# Fitting a minibinder to the helical surface of ScpB

How does a small protein grip a surface where greasy side chains lie among charges and exposed backbone groups? It has to cover nonpolar patches while finding partners for the polar atoms it takes away from water. Here a 77-residue minibinder faces that problem on the SMC-Scp complex subunit ScpB from Candidatus Lokiarchaeota.

Target sequence: MNELSILMHLLSRRVNKYQLGATEEEICGLLNISGKYQAGLFNQLLINLSKHIEILGLNIRFNPIDDHWYISYESEISNIVKANPFENKPRLAASLFSIVISCISNFGATSVSEIAKLRKKKGILSDLRELENQGYINLDRDSGEISLTPLIGYELDINQLLTNLALKMKDED

Starting binder: NNLLEEAKDNPLQYLMAKQLYADAEAEAIDKIAERQEEEGVELTAEEVQEIVEEVYREAEEEFYTLQSKAFKVLARQ

Predicted starting complex, target first:
Amino acid sequence: MNELSILMHLLSRRVNKYQLGATEEEICGLLNISGKYQAGLFNQLLINLSKHIEILGLNIRFNPIDDHWYISYESEISNIVKANPFENKPRLAASLFSIVISCISNFGATSVSEIAKLRKKKGILSDLRELENQGYINLDRDSGEISLTPLIGYELDINQLLTNLALKMKDED
Amino acid sequence: NNLLEEAKDNPLQYLMAKQLYADAEAEAIDKIAERQEEEGVELTAEEVQEIVEEVYREAEEEFYTLQSKAFKVLARQ
Repeated sequence: MNELSILMHLLSRRVNKYQLGATEEEICGLLNISGKYQAGLFNQLLINLSKHIEILGLNIRFNPIDDHWYISYESEISNIVKANPFENKPRLAASLFSIVISCISNFGATSVSEIAKLRKKKGILSDLRELENQGYINLDRDSGEISLTPLIGYELDINQLLTNLALKMKDED
Repeated sequence: NNLLEEAKDNPLQYLMAKQLYADAEAEAIDKIAERQEEEGVELTAEEVQEIVEEVYREAEEEFYTLQSKAFKVLARQ
């Protein structure tokens, strides 16, 4: 069975309504790739596939929220890098930025109270409800715990956001 | 200085900066109007400038607090 064909299938599938692709663990398990060299072999397969599909306007992406590798169109990449679903909703963008940074700081979760401290303006509860209604966050009304859903990682390039901040941090050292 | 220039390479952070400036403008207008109503007279240019500077300083503090938190997280990687 062609390893690139299996990889193409796994990265282009829809897992459910909101999730695409597959984890490295699932891919390597299906391809019988394991041991000391697993990461290198996996990366080589991704590079090889990427070269074959690039001329079709397809790119391989990674969603850090659910750890899925998946395939997207180049036009979607342009939307993620240049503009995002919040382009006309800067208040939601501000609240979402606070949530992303806080969740990463707190091992994947934050709280209403923590976000309220970071966003010292009225309307944080309205923002959280709208983000929840659109499927971008999980909000536990009893505890106030907030976490990100996989959907936001497909619609917004979280990896690029973090990479750009990391580059800015190193330039200032 | 300008938060928009600081965040120009990060679309989400750029939109956050836009909102922080919009919030600051709205808050400054509200604070000026509230103080003029309480005192019954128009504020001086100096008094207006003091309110505006305070509110914008708070917006910048929020921006850099979040950015500093992000830097600390990324430094652990």

Every structure and binding outcome here is a computational prediction, and none comes from an assay. Each round makes substitutions in the working design, the best binder so far, and is judged against it.

## Round 1: p.Leu74Arg

Does p.Leu74Arg strengthen the binder's hold on the target?

Prediction: No, modelled binding gets weaker, and leucine stays.

Binder Leu74, in helix 3, rests against target Leu162, Leu165 and Ala166. The arginine variant yields no reliable pose, but a charge probably suits this nonpolar patch poorly.

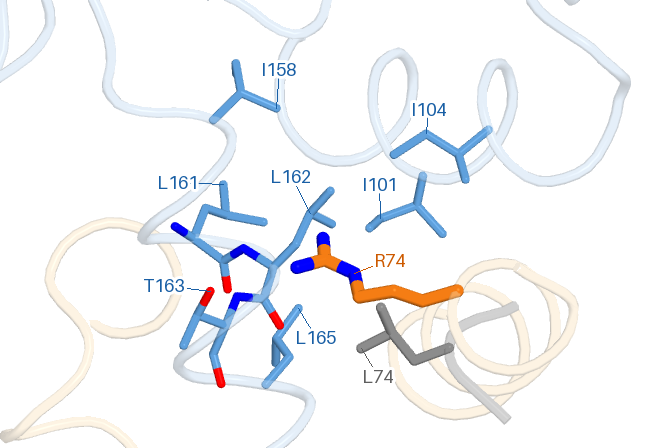
p.Leu74Arg is overlaid on the earlier pose, with the old side chain gray, the new one orange, and target residues including Leu162 and Leu165 blue. Each close-up shows one of several predicted models, with close polar atoms joined by dashes; the discussion ignores those that don't recur across predictions.

## Round 2: p.Asp9Gly/p.Gln19Ala

How would you summarise the effect of p.Asp9Gly/p.Gln19Ala?

Prediction: Enhanced binding is expected, and both substitutions enter the working design.

Binder loop position 9 loses a backbone hydrogen bond to target Asn164. In helix 2, Gln19 touches target Pro90, Arg91 and Ala94 and bonds to the Arg91 backbone, whereas alanine meets Ala93, Ala94 and Phe97 in a shifted pose. A smaller side chain may let the helices settle together, though neither substitution is tested alone.

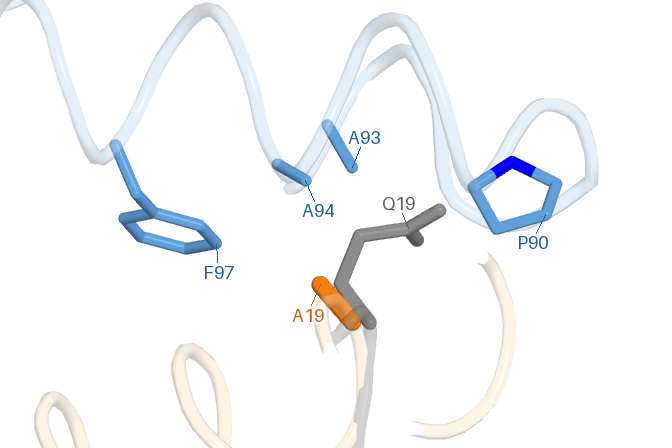
p.Gln19Ala appears beside target Ala93, Ala94 and Phe97, with the old binder overlaid on the new pose.

## Round 3: p.Glu61Phe/p.Arg76Glu

May I ask whether p.Glu61Phe/p.Arg76Glu reduces the hold?

Prediction: Yes, the computed hold is greatly reduced, and neither is kept.

In binder helix 3, Glu61 only grazes target Lys120, while Arg76 lies against target Ser105 and Phe107 and bonds to the Ser105 backbone. Glutamate cannot donate that hydrogen bond, but with paired substitutions and no dependable pose, the cause is uncertain.

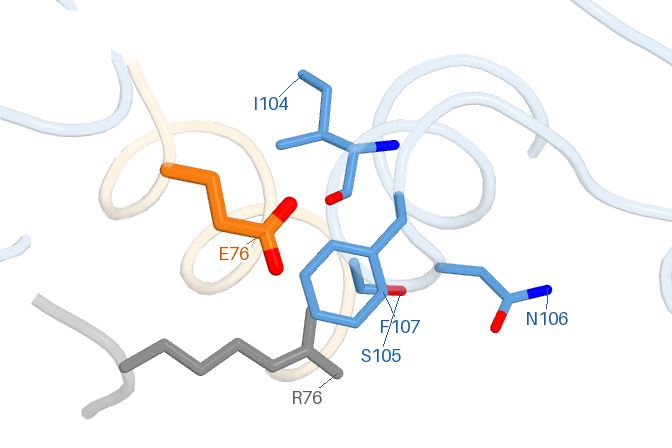
p.Arg76Glu is overlaid on the earlier pose near target Ser105 and Phe107.

## Round 4: p.Glu34Lys/p.Leu66Gln

Does p.Glu34Lys/p.Leu66Gln strengthen binding?

Prediction: No, modelled binding gets far weaker, and both are dropped.

Binder Glu34, in helix 2, forms a salt bridge with target Lys122, and Leu66, in helix 3, nestles against target Ser98, Ile101 and Leu118. The variant cannot be placed with confidence. Charge reversal, a polar amide replacing nonpolar packing, or both could be responsible.

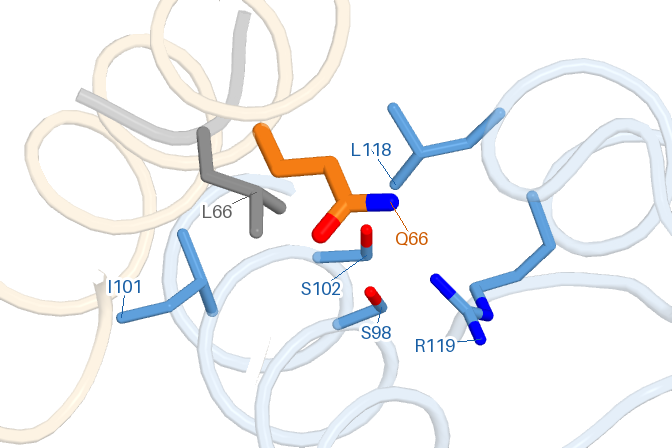
p.Leu66Gln is overlaid on the earlier pose near target Ser98, Ile101 and Leu118.

## Round 5: p.Lys69Met

What is the binding consequence of p.Lys69Met?

Prediction: Greatly enhanced binding is expected, and methionine is carried forward.

Binder Lys69, in helix 3, pairs with target Glu114. Methionine gives up that salt bridge and lies along target Ile101, Ser102 and Ser105. Covering this surface with a flexible, nonpolar chain is probably worth more than an ion pair that competes with water.

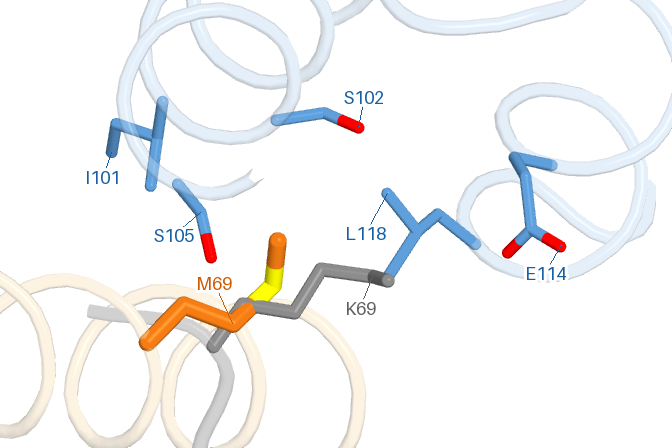
p.Lys69Met is shown with target Ile101, Ser102, Ser105 and Glu114.

## Round 6: p.Leu12Met

Does p.Leu12Met loosen the binder's hold?

Prediction: No, the computed hold is essentially unaffected, so leucine remains.

Early in binder helix 2, Leu12 touches target Asp157, Gln160 and Leu161, while methionine touches Leu156, Leu161 and Asn164. Binder Gln13 also gains hydrogen bonds to the target backbone, without a net benefit. One nonpolar chain seems to serve about as well as the other.

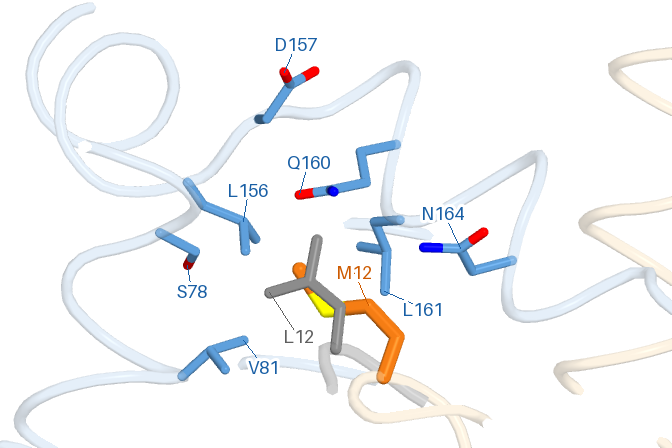
p.Leu12Met is shown with target Leu156, Gln160, Leu161 and Asn164.

## Round 7: p.Ala19Gln/p.Leu74Val

Does p.Ala19Gln/p.Leu74Val tighten the grip on the target?

Prediction: No, modelled binding is much weaker, and the working design stands.

Glutamine at binder position 19 regains its contacts with target Pro90, Arg91 and Ala94, and the pose shifts. The shorter Val74 keeps target Leu162 and Ala166 but loses Thr163. Extra bulk at 19 or shorter reach at 74 could each contribute.

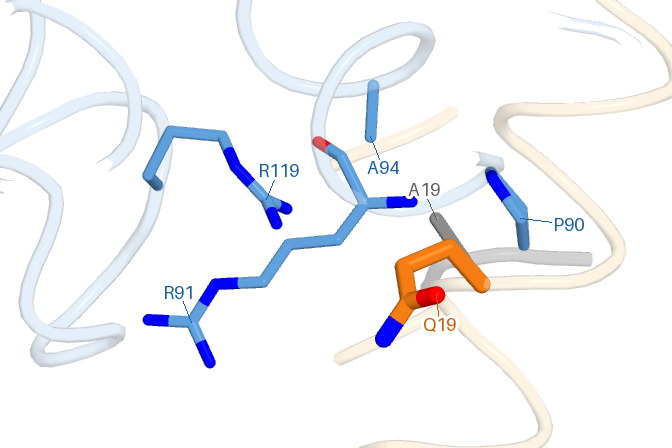
p.Ala19Gln appears near target Pro90, Arg91 and Ala94, with the old binder overlaid on the new pose.

## Round 8: p.Ala19Gln/p.Glu62Gln

How would you sum up p.Ala19Gln/p.Glu62Gln?

Prediction: Sharply reduced binding is expected, and the pair is set aside.

Binder Gln19 again trades alanine's contacts with target Ala93 and Phe97 for those around Arg91. In helix 3, Glu62 bonds to target Ser98, touches Leu118 and forms a salt bridge with Arg119, whereas Gln62 meets Lys120. Sharing Gln19 with the previous round makes that residue a suspect, without isolating it.

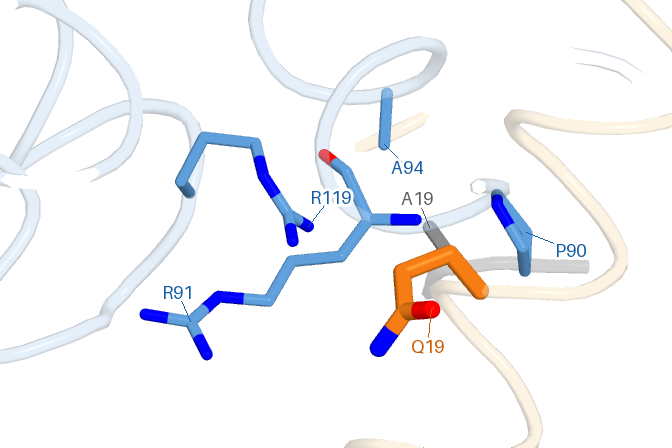
p.Ala19Gln appears near target Pro90, Arg91, Ala94 and Arg119, with the old binder overlaid on the new pose.

## Round 9: p.Leu12Thr/p.Glu62Gln

Might p.Leu12Thr/p.Glu62Gln reduce the hold?

Prediction: No, the computed hold becomes firmer, and both join the working design.

Binder Thr12 keeps contact with target Leu161 and adds a hydrogen bond to Asn164. Binder Gln62 now stays on target Leu118 and Arg119, with a hydrogen bond replacing the salt bridge. Binder Gln13 gains the same backbone bonds as in round 6. Credit cannot be divided, but Gln62 is evidently acceptable here, which points further toward Gln19 as the trouble in round 8.

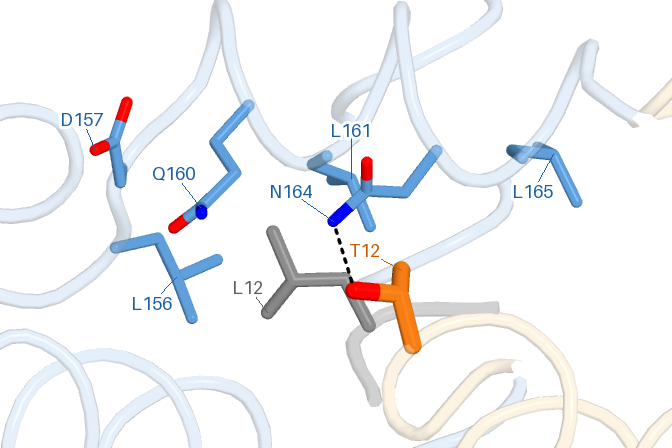
p.Leu12Thr is shown with target Leu161 and Asn164.

## Round 10: p.Leu20Arg

Does p.Leu20Arg strengthen binding?

Prediction: No, modelled binding weakens, and leucine is retained.

Binder Leu20, in helix 2, only brushes target Ala94 and Arg119. Arginine gains a hydrogen bond to target Ser98 but brings its positive charge close to Arg119. The repulsion plausibly outweighs the new bond.

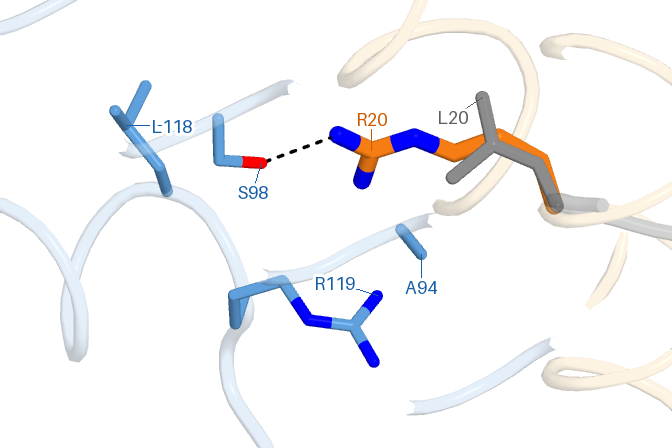
p.Leu20Arg is shown with target Ala94, Ser98 and Arg119.

## Round 11: p.Gln67Asp

What does p.Gln67Asp mean for binding?

Prediction: Greatly reduced binding is expected, so glutamine stays.

From binder helix 3, Gln67 hydrogen-bonds to the backbone of target Leu165 and Leu167. Aspartate still touches Leu165 but makes neither bond, and binder Gln13 loses its own bond to target Leu167. Aspartate is shorter and lacks an amide donor, which probably leaves these backbone groups poorly partnered.

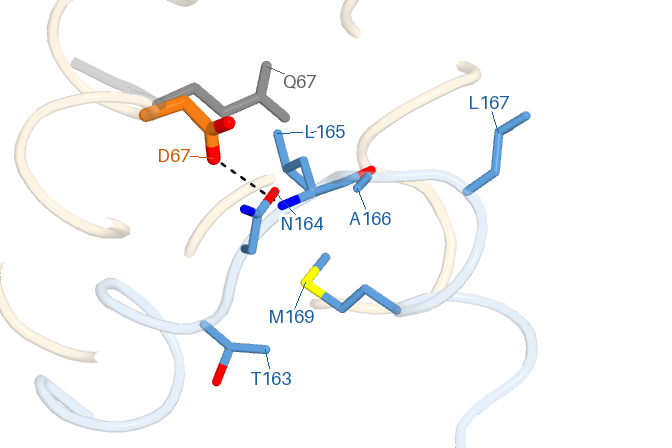
p.Gln67Asp is shown with target Leu165, Ala166 and Leu167.

## Round 12: p.Asn10Tyr

May I ask whether p.Asn10Tyr loosens the hold?

Prediction: Yes, the computed hold is reduced, and asparagine stays.

Binder loop residue Asn10 touches target Asn164 and bonds to its backbone. Tyrosine instead leans on target Leu167, while binder Gln13 loses its bond to that residue. The added packing apparently fails to repay the lost hydrogen bonds.

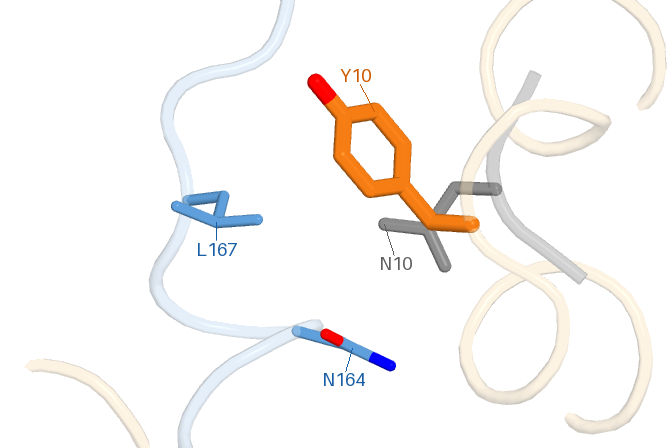
p.Asn10Tyr is shown with target Asn164 and Leu167.

## Round 13: p.Glu27Trp

Does p.Glu27Trp give a stronger grip?

Prediction: No, modelled binding stays roughly where it was, and glutamate is retained.

Binder Glu27, in helix 2, forms a salt bridge with target Lys121. Tryptophan rests against the same lysine. Because lysine offers both a charge and a hydrocarbon stem, the two interactions may be of similar value.

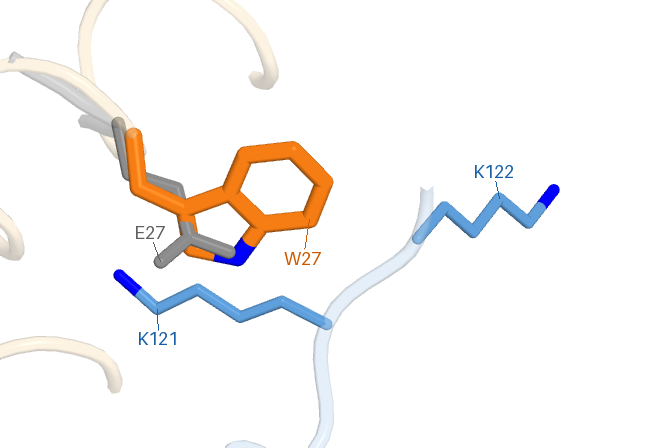
p.Glu27Trp is shown with target Lys121 and Lys122.

## Round 14: p.Thr12Tyr/p.Gln62Thr

How would you summarise the effect of p.Thr12Tyr/p.Gln62Thr?

Prediction: Essentially unaltered binding is expected, and neither is adopted.

Binder Tyr12 loses threonine's bond to target Asn164 but bonds to Ser78 and Gln160 and reaches Val81 and Leu156. Binder Thr62 gives up target Arg119 and bonds to the Leu118 backbone. The effects may cancel, or both may be small. A wider footprint alone does not ensure a better prediction.

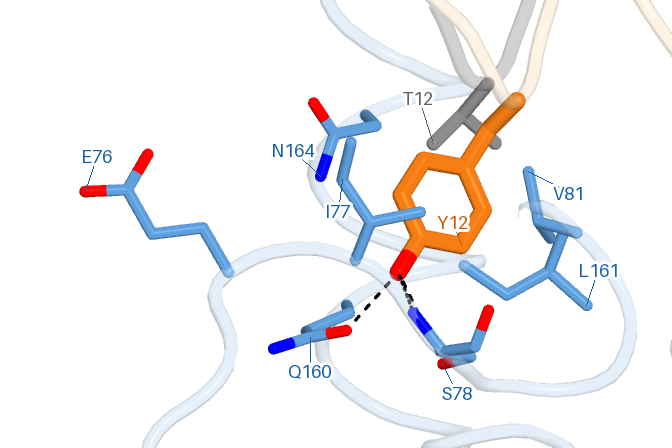
p.Thr12Tyr is shown with target Ser78, Val81, Gln160 and Asn164.

## Round 15: p.Gln13Arg/p.Met69Leu

Does p.Gln13Arg/p.Met69Leu reduce the hold?

Prediction: Yes, the computed hold is weaker, and both are discarded.

Binder Gln13, in helix 2, bonds to the backbone of target Asn164, Leu165 and Leu167. Arginine keeps only the Leu167 bond and lies against Lys168. At binder position 69, leucine keeps target Ile101 but exchanges Ser102 and Leu118 for Ser105. Either lost bonds or altered packing could explain the decline.

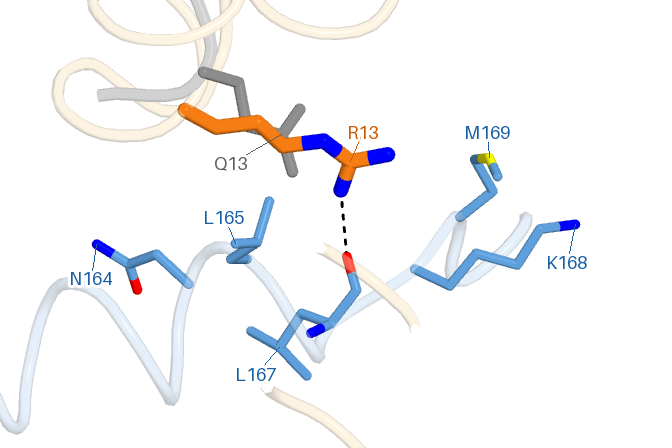
p.Gln13Arg is shown with target Asn164, Leu165, Leu167 and Lys168.

## Round 16: p.Glu27Asp/p.Gln67Phe

Does p.Glu27Asp/p.Gln67Phe strengthen binding?

Prediction: No, modelled binding gets weaker, and the working design is unchanged.

Binder Asp27 preserves the salt bridge to target Lys121. Binder Phe67 contacts target Leu165 and Met169 but forfeits glutamine's backbone bonds, and binder Asn10 and Thr12 lose their bonds to target Asn164. Position 67 is the likelier cause, given round 11, though this pair does not isolate it.

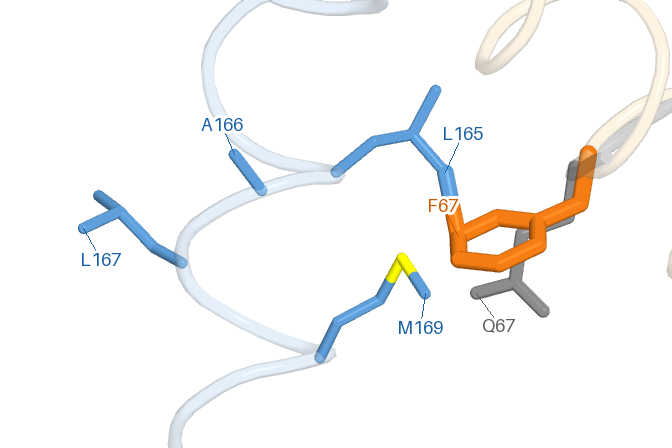
p.Gln67Phe is shown with target Leu165, Leu167 and Met169.

## What this target wants from a binder

The best design overall comes from round 9 and carries p.Asp9Gly/p.Leu12Thr/p.Gln19Ala/p.Glu62Gln/p.Lys69Met. It is predicted to bind far better than the start, with a confidently modelled interface.

Final binder: NNLLEEAKGNPTQYLMAKALYADAEAEAIDKIAERQEEEGVELTAEEVQEIVEEVYREAEEQFYTLQSMAFKVLARQ

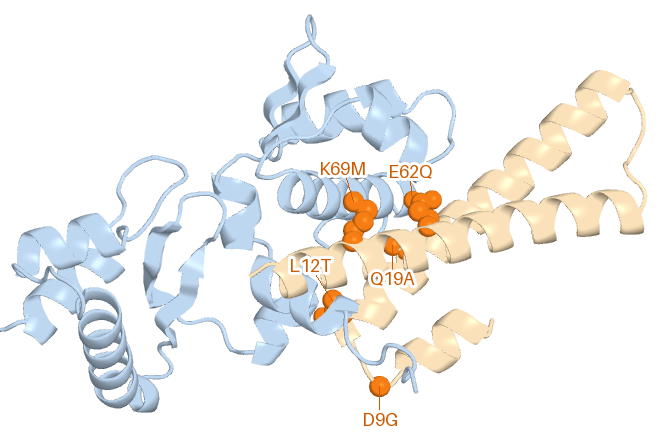
The final complex shows the target in pale blue and the binder in pale orange, with side chains that differ from the start as orange spheres.

The predictions favor a nonpolar face on binder helix 3. Leu66, Met69 and Val73 cover the target helix around Ile101 and Ile104, while binder Ala70 and Leu74 meet target Leu162. Methionine in place of lysine at 69 has the clearest support. On helix 2, Met16 covers target Phe97 and Leu165, and small alanine appears preferable to glutamine at binder position 19, although that evidence comes from paired substitutions.

Around target Asn164 to Leu167, the predictions favor neutral hydrogen-bonding side chains: binder Asn10, Gln13 and especially Gln67. Binder Arg76 bonds to the backbone of target Ile104 and Ser105, and binder Asp23 supplies a negative charge for target Arg119 and Lys121. Binder positions 12, 27 and 62 accept more varied chemistry.

The predictions disfavor a charge at binder position 74, a positive side chain beside target Arg119, and trading amides that bond to the target backbone for aromatic bulk or a short acid.